# Designing an antibody Fv against WcvA

The target is WcvA, from Gammaproteobacteria.

Target sequence: MKYLVTGVAGFIGSQVVARLCALGHQVIGIDNLNDYYDVNLKLARLDEINPLTTFQFIEMEVLLHYLKSNNLIKLYT

Starting Fv, numbered sequentially along each chain: VH: EVQLVESGGVLVKPGGSLKLSCAASGFTSSAGYTSWVRQTPEKRLEWVATITYSGSYIYYTDDVKGRFTVSRDNARNNLFLQMSHLRSEDTGIYYCSRLSYRSHKFFWGRGTTLTVSS VL: DIQMTQSPTSLSVSVGETVTITCRISENFPFTVAWYQQKEGKSPQLLVYAVSFLADGVPSRFSGSGSGTQYSLKINSLQSEDFGNYYCQHYKGFRLTFGGGTKVEIK

Folding the sequences together gives this model.
Amino acid sequence: MKYLVTGVAGFIGSQVVARLCALGHQVIGIDNLNDYYDVNLKLARLDEINPLTTFQFIEMEVLLHYLKSNNLIKLYT
Amino acid sequence: EVQLVESGGVLVKPGGSLKLSCAASGFTSSAGYTSWVRQTPEKRLEWVATITYSGSYIYYTDDVKGRFTVSRDNARNNLFLQMSHLRSEDTGIYYCSRLSYRSHKFFWGRGTTLTVSS
Amino acid sequence: DIQMTQSPTSLSVSVGETVTITCRISENFPFTVAWYQQKEGKSPQLLVYAVSFLADGVPSRFSGSGSGTQYSLKINSLQSEDFGNYYCQHYKGFRLTFGGGTKVEIK
């Protein structure tokens, strides 16, 4: 089964990704990597889940650009 | 300015050992995994190994398993490639390359040249 | 394992021509596809990342595109400084994968 998970660099999100991958699911994860606090903690969590062979991380602005460029979404400003 | 500088490449006899270094500077974030990539004399680019920032995960291409070891010293922003049992097919230019999760792009060093020949 | 097949292997073209280099990838959604230019004696230089983002300082005559399993680098109105080797690249997990390269020579 395929899942889309947001906030994957967060404490809960990274654990959800690890669990879904351990159950054999495919996971696409999104995060904007905001650094209001300590962005290095978010990036350390990404380092732990990015190795999972059924996981793919997409940074939110890169995803939004892809979707807009292919006319898949409209963005409000 | 972000920079990656590889060093330590020299001429080595087959069966020899060598340690390459990669010094990182100018990065405002310490995250993102770093890879060793080599370019053969035929100009092919080949992935060699990847290490996460924490060092908790290290992966090697099959050709180098058991012969190469990656390590890092995050306090000094250094990455190392310890090579042993070198073969002629290990000849090439060795680059370190660091991932940015924010952009999904890699920063590359200038490379250091290893020649394995009698 | 992910396979990347880059074509053509070489091109001989005149200044002002349009060049297209293609990379076929054995993966769905390879959104991390990047393109590099390498001039003799230099390291690879990023041209395009994440399929279609142009790297800073790269002339607008370069563009990347693609979807599914097929991705392209296009050089409009090729200039004399554009000769060299070109590579596609993808990454997933820990593994980086590169195309075999395309040598672009100016006639």
């Amino acid at each position: 089964m395929k899942y889309l998970v947001t906030g994957v660099a967060g404490f809960i999100g990274s654990q959800v990704v690890a669990r879904l991958c351990a159950l054999g699911h495919q996971v696409i994860g999104i995060d904007n990597l905001n650094d209001y606090y300590d962005v290095n903690l978010k990036l350390a969590r990404l380092d732990e889940i990015n190795p999972l062979t059924t996981f793919q991380f997409i940074e939110m602005e890169v995803l939004l650009h892809y979707l807009k460029s292919n006319n898949l979404i409209k963005l409000y400003t | 300015e972000v920079q990656l500088v590889e060093s330590g490449g020299v001429l080595v006899k087959p069966g020899g050992s060598l340690k390459l270094s990669c010094a990182a500077s100018g990065f405002t974030s310490s995250a993102g995994y770093t890879s060793w990539v080599r370019q053969t004399p035929e100009k092919r680019l080949e992935w060699v190994a990847t290490i996460t920032y924490s060092g908790s995960y290290i992966y090697y291409t099959d050709d180098v398993k058991g012969r190469f070891t990656v390590s890092r010293d995050n306090a000094r922003n250094n990455l190392f490639l310890q090579m042993s049992h070198l073969r002629s097919e290990d000849t090439g230019i060795y680059y370190c390359s660091r991932l940015s999760y924010r952009s999904h792009k890699f920063f590359w060093g200038r490379g250091t040249t290893l020649t394995v020949s009698s | 394992d992910i396979q990347m097949t880059q074509s053509p292997t070489s091109l001989s073209v005149s200044v002002g021509e349009t060049v297209t280099i293609t990379c076929r990838i054995s993966e769905n959604f390879p959104f991390t596809v990047a393109w590099y230019q390498q001039k003799e004696g230099k390291s690879p230089q990023l041209l395009v990342y994440a399929v279609s983002f142009l790297a800073d300082g790269v002339p607008s005559r370069f563009s990347g595109s693609g979807s599914g399993t097929q991705y392209s680098l296009k050089i409009n109105s090729l200039q004399s400084e554009d000769f060299g080797n070109y590579y596609c690249q993808h990454y997933k997990g820990f593994r980086l994968t590169f195309g075999g390269g395309t040598k672009v020579e100016i006639k």

Nothing here was measured: all structures and outcomes are computed predictions.

## VH R102Y

The VH R102Y mutant is a poorer predicted binder than the starting design. In CDR-H3, the arginine lies against target L33 and hydrogen-bonds to its backbone. With tyrosine, the complex cannot be modelled reliably. A rigid, uncharged ring may be unable to replace a flexible hydrogen-bond donor here.

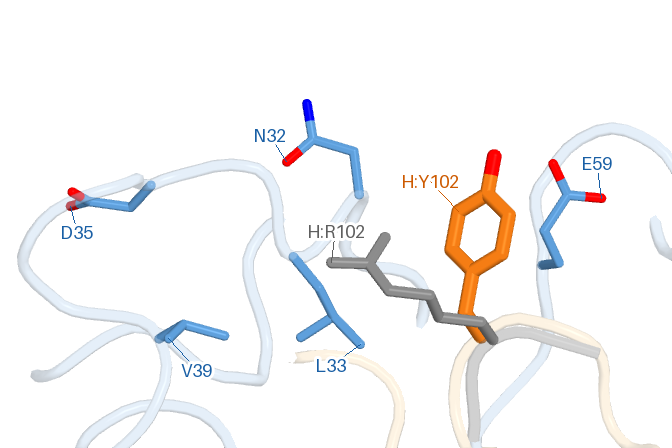
VH R102Y near target N32, L33 and E59, with the old side chain gray, the new one orange and the target's residues blue. Here and below, any dashes link polar atoms that lie close in one sampled model; the description keeps to bonds found in a majority of the models.

## VH S56D/H104Q and VL G93F

Together, VH S56D/H104Q and VL G93F are predicted to be harmful. VH H104 originally touches target F57, I58 and V62 and bonds to the E59 backbone. VL G93 only grazes target N50, and VH S56 has no consistent partner. Losing the histidine ring is a plausible cause, but the mutant's placement is uncertain and no swap is isolated.

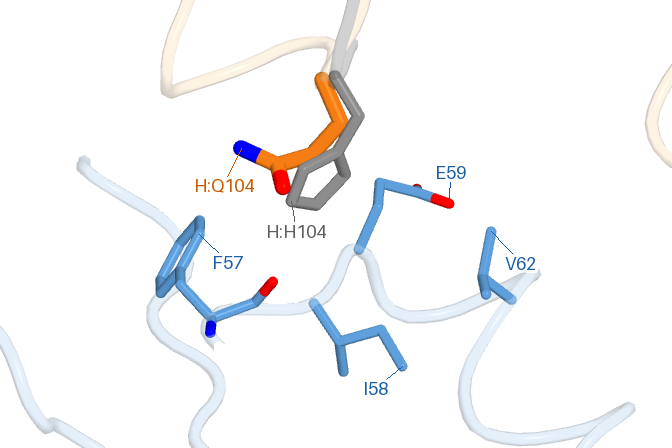
VH H104Q with target F57, I58, E59 and V62.

## VH R102L

VH R102L is also a predicted loss, with no dependable binding geometry. Leucine is flexible and hydrophobic, but its side chain cannot donate arginine's hydrogen bond to target L33. Taken with tyrosine, it suggests that nonpolar contact alone is insufficient.

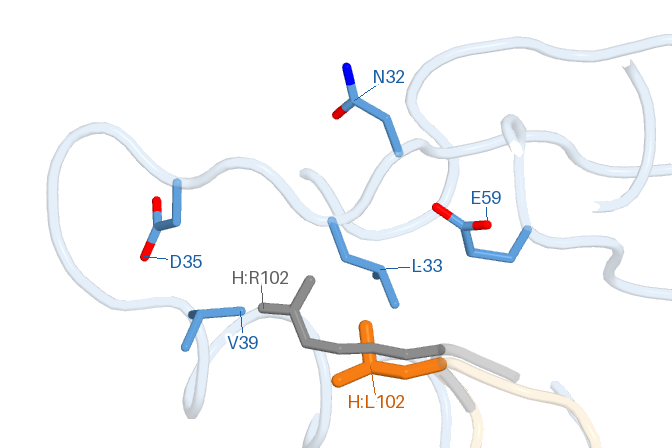
VH R102L with target N32, L33 and E59.

## VH S29R and VL F31G/G93K

Combining VH S29R with VL F31G/G93K gives what is expected to be a weaker binder. Glycine removes the CDR-L1 ring that rests on target Q56 and I58. Long cations replace VH S29, which brushes target N40 and L43, and VL G93, near target N50. No clear docking emerges, and any of these swaps could be responsible.

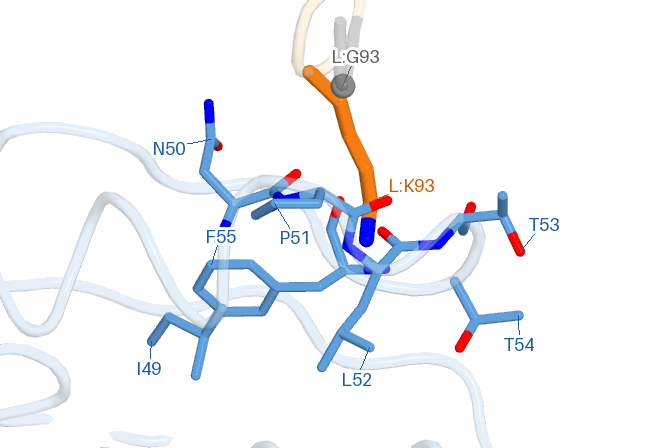
VL G93K laid onto the earlier design's pose, beside target residues I49 through F55.

## VL Y91W

VL Y91W is predicted to be neutral. Either ring in CDR-L3 only skims target N50. Elsewhere, VH S54 and Y101 gain hydrogen bonds to target D47 and N50, respectively, while VH H104 loses its bond to target E59. Such shifts may roughly cancel, and the swap is not kept.

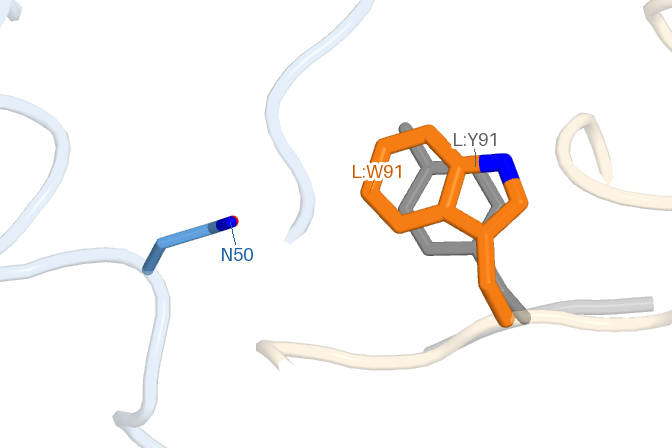
VL Y91W beside target N50.

## VL F94M

The model rates VL F94M as harmless. Methionine takes over phenylalanine's contact with target P51, suggesting that a hydrophobic chain serves about as well as a ring. VH Y101 loses touch with target F57, and the starting design remains the current lead.

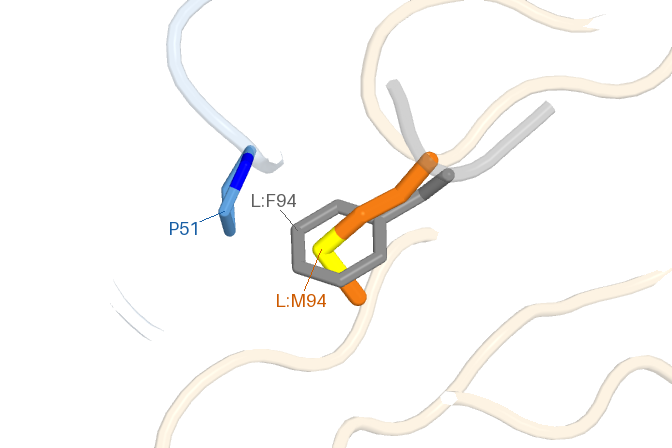
VL F94M beside target P51.

## VL F31N/S52D/Y91F

The VL F31N/S52D/Y91F mutant is a poorer predicted binder, and its position on the target is unresolved. VL S52 and Y91 had only glancing contacts with target H65 and N50. Once again, the VL F31 ring against target Q56 and I58 is removed, making it a suspect, though not a proven cause.

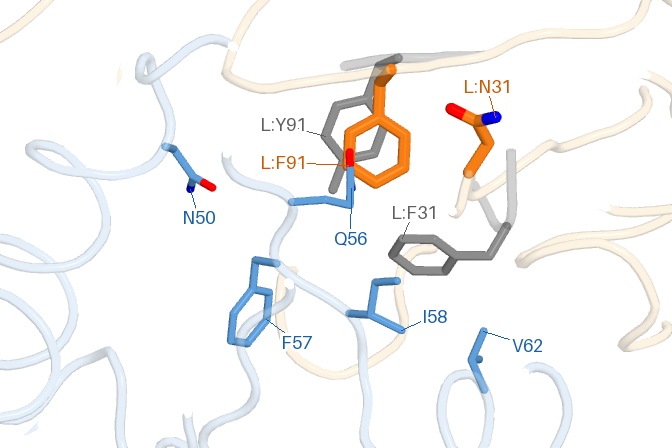
VL F31N/Y91F with target N50, Q56, I58 and V62.

## VH R102K and VL F29Y/T32N

VH R102K with VL F29Y/T32N brings a large predicted gain and becomes the current lead. Lysine keeps the contact with target L33, trades the bond to its backbone for bonds to the N32 backbone and N34, and forms a salt bridge with E59.

In CDR-L1, VL F29 had bonded to target Q56 through its own backbone. Tyrosine instead leans on Q56 and bonds to the target F55 backbone. VL N32 adds a hydrogen bond to target Q56 where threonine had no lasting contact. Nearby, VH S54 gains bonds to target D47. Each swap offers a plausible polar match, so the credit stays shared.

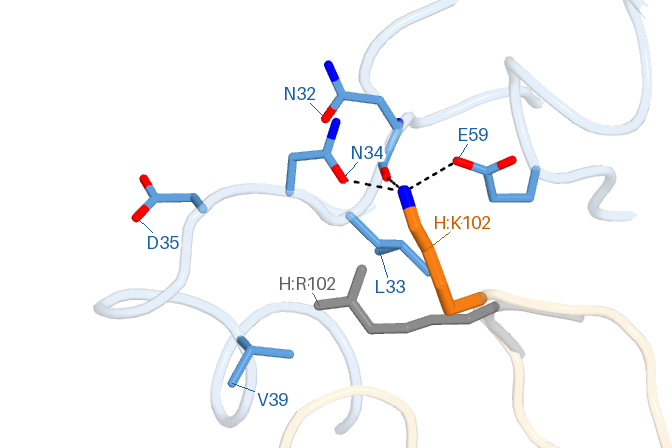
VH R102K with target N32, L33, N34 and E59.

## VH Y101Q/K102R and VL G93D

VH Y101Q/K102R with VL G93D is predicted to be strongly deleterious, leaving no trustworthy model of the complex. Glutamine removes a ring that covers target L43, L46 and F57 and bonds to D47. Arginine replaces the lysine paired with target E59, and aspartate replaces a glycine whose backbone bonds to target N50. Their separate costs are unknown.

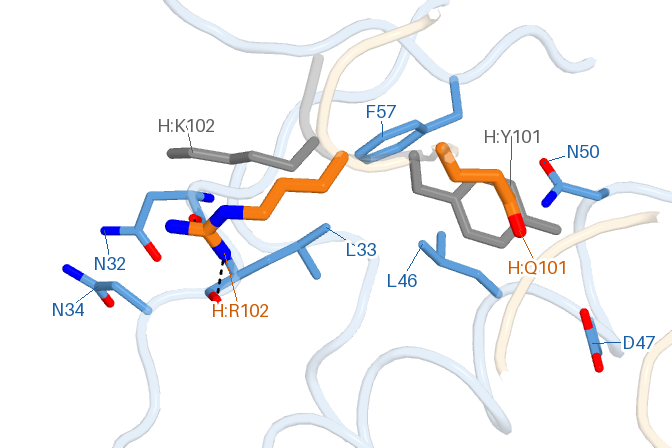
VH Y101Q/K102R with target N32, L33, N34, L46, D47, N50 and F57.

## VH T52K and VL Y29L/K92H

A much weaker binder is expected from VH T52K with VL Y29L/K92H. VH K52 keeps threonine's contact with target D47 and adds a salt bridge to E48, but VH S54 and Y57 lose hydrogen bonds to those acids. VL L29 still touches target Q56 but gives up the bond to the F55 backbone. VL H92 bonds there instead, abandoning lysine's bond to the target T53 backbone. The new interactions apparently fail to compensate.

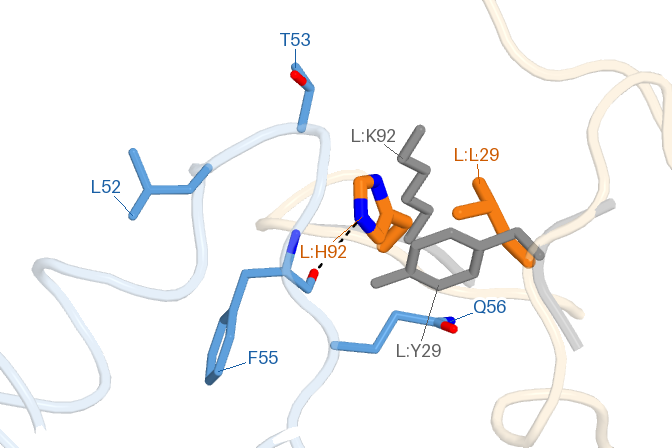
VL Y29L/K92H with target L52, T53, F55 and Q56.

## VL Y29L

Alone, VL Y29L is a large predicted loss. Leucine hardly reaches target Q56 and cannot make tyrosine's bond to the F55 backbone. This swap could therefore explain much of the preceding result, without clearing the other two.

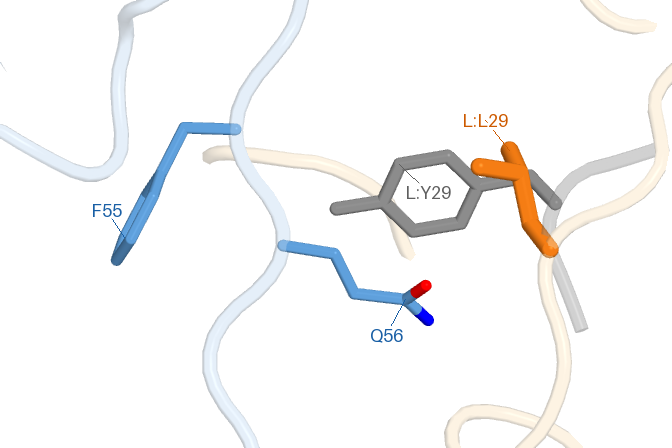
VL Y29L with target F55 and Q56.

## VL Y29D

VL Y29D likewise gives a far poorer predicted binder. Aspartate hydrogen-bonds to target Q56 but loses the ring contact and the bond to F55. Across the interface, VH Y53 loses its contacts with target N40 and L43. Polarity alone seems inadequate, and tyrosine probably suits this site by combining a broad ring with a far-reaching hydroxyl.

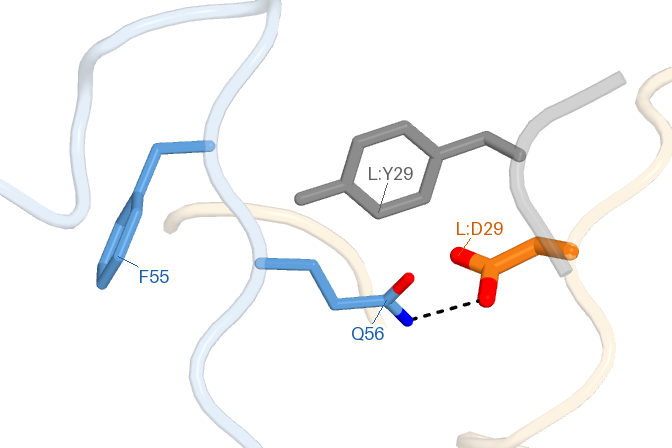
VL Y29D with target F55 and Q56.

## VH Y53F

VH Y53F is predicted to be beneficial and is carried forward. This CDR-H2 ring still lies against target N40 and L43, and its backbone still bonds to D47. Only the hydroxyl's bond to N40 disappears. Perhaps that bond did not repay the cost of shedding water, although the contacts do not establish why the design improves.

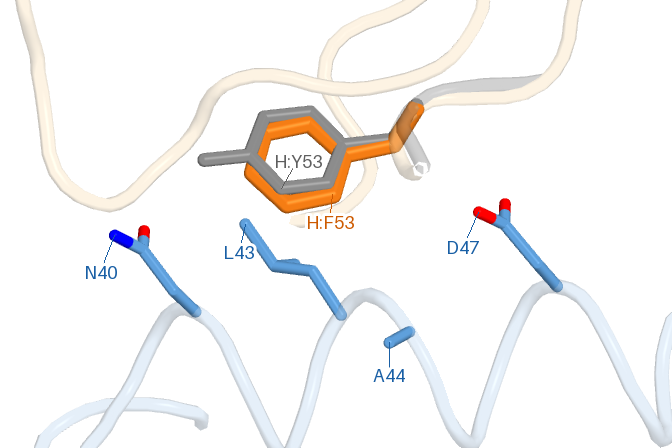
VH Y53F with target N40, L43, A44 and D47.

## VH H104E

The VH H104E mutant is expected to be a weaker binder than the current lead. Glutamate retains contact with target I58 and the bond to the E59 backbone, but loses F57 and V62. VH Y101 also leaves target F57, and VH K102 loses its bond to target N32. A ring probably fits this largely hydrophobic patch better, and an acid beside target E59 may be repelled.

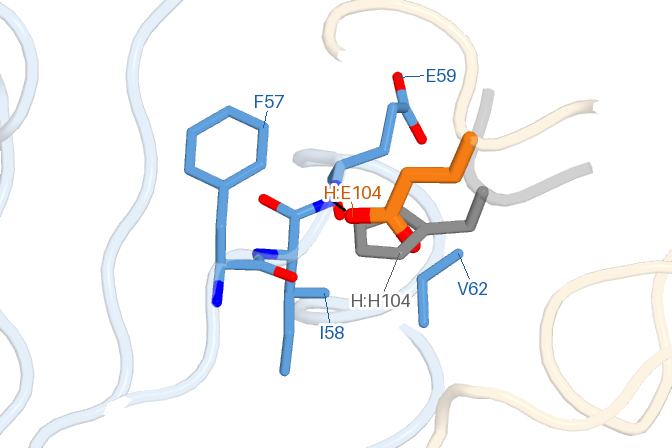
VH H104E with target F57, I58, E59 and V62.

## VH T52K

On its own, VH T52K is predicted to be very harmful. Lysine again touches target D47 and forms a salt bridge with E48. However, VH Y101 loses target F57, and VH K102 loses its bond to target N32 and its close fit against E59. The longer side chain may disturb how the Fv sits, outweighing an attractive charge pair.

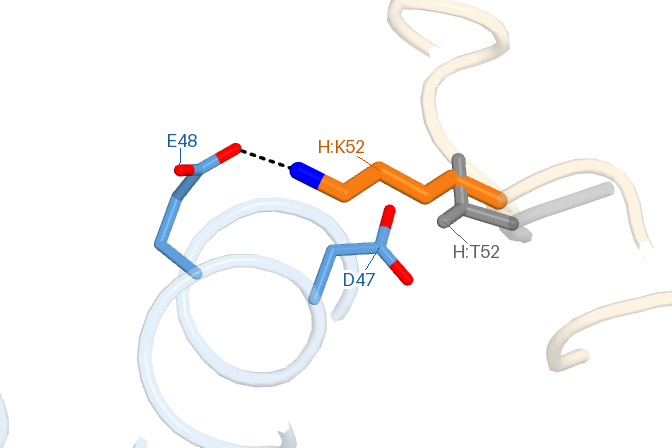
VH T52K with target D47 and E48.

## VL F53L

VL F53L yields a better predicted binder and becomes the current lead. Leucine preserves the CDR-L2 contacts with target H65 and Y66, while neighbouring VL S52 gains a hydrogen bond to target N70. The smaller side chain may let the loop settle closer to this helix.

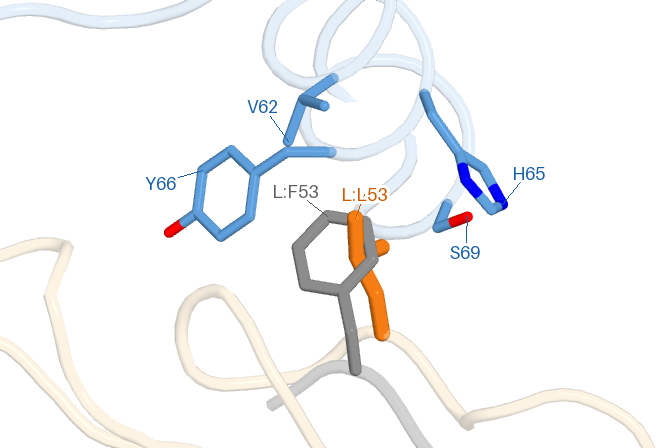
VL F53L with target V62, H65, Y66 and S69.

## VH K102N

VH K102N is a predicted loss. Asparagine makes only faint contact with target N32, L33, E59 and V62, giving up the N32 backbone bond and the E59 salt bridge. Along with the tyrosine and leucine mutants, this points to a need for length and positive charge.

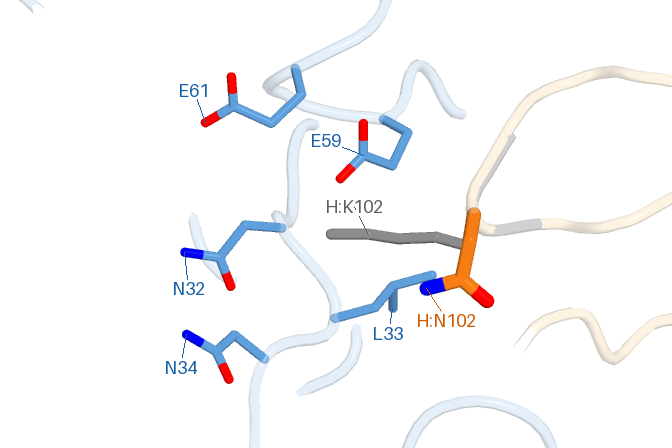
VH K102N with target N32, L33, N34, E59 and E61.

## The final design

The best design carries VH Y53F/R102K and VL F29Y/T32N/F53L. It is a far better predicted binder than the start, with a confidently modelled interface.

Final sequences: VH: EVQLVESGGVLVKPGGSLKLSCAASGFTSSAGYTSWVRQTPEKRLEWVATITFSGSYIYYTDDVKGRFTVSRDNARNNLFLQMSHLRSEDTGIYYCSRLSYKSHKFFWGRGTTLTVSS VL: DIQMTQSPTSLSVSVGETVTITCRISENYPFNVAWYQQKEGKSPQLLVYAVSLLADGVPSRFSGSGSGTQYSLKINSLQSEDFGNYYCQHYKGFRLTFGGGTKVEIK

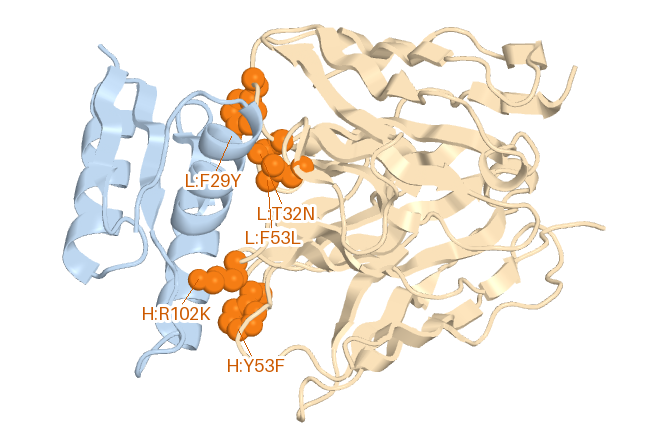
The final complex, with the target pale blue, the binder pale orange and side chains that differ from the start as orange spheres.

## What WcvA wants from a binder

In CDR-H3, the predictions favor a long cation at VH 102, with lysine reaching target E59 and the N32 backbone. Rings flank it: VH Y101 over target L43, L46 and F57, and VH H104 against target F57, I58 and V62. In CDR-H2, they favor a compact VH T52 beside target D47 and phenylalanine at VH 53 against target N40 and L43.

On the light chain, they favor tyrosine at VL 29 for target F55 and Q56, and leucine at VL 53 for target H65 and Y66. VL N32 bonds to target Q56 and VL F31 covers target I58, V62 and Y66, though neither these nor VH Y101 was varied alone. VL 91 tolerates tryptophan, and VL 94 methionine.

The predictions argue against uncharged residues at VH 102, an acid at VH 104, and leucine or aspartate at VL 29. They also disfavor lysine at VH 52, where a new salt bridge comes with lost contacts elsewhere.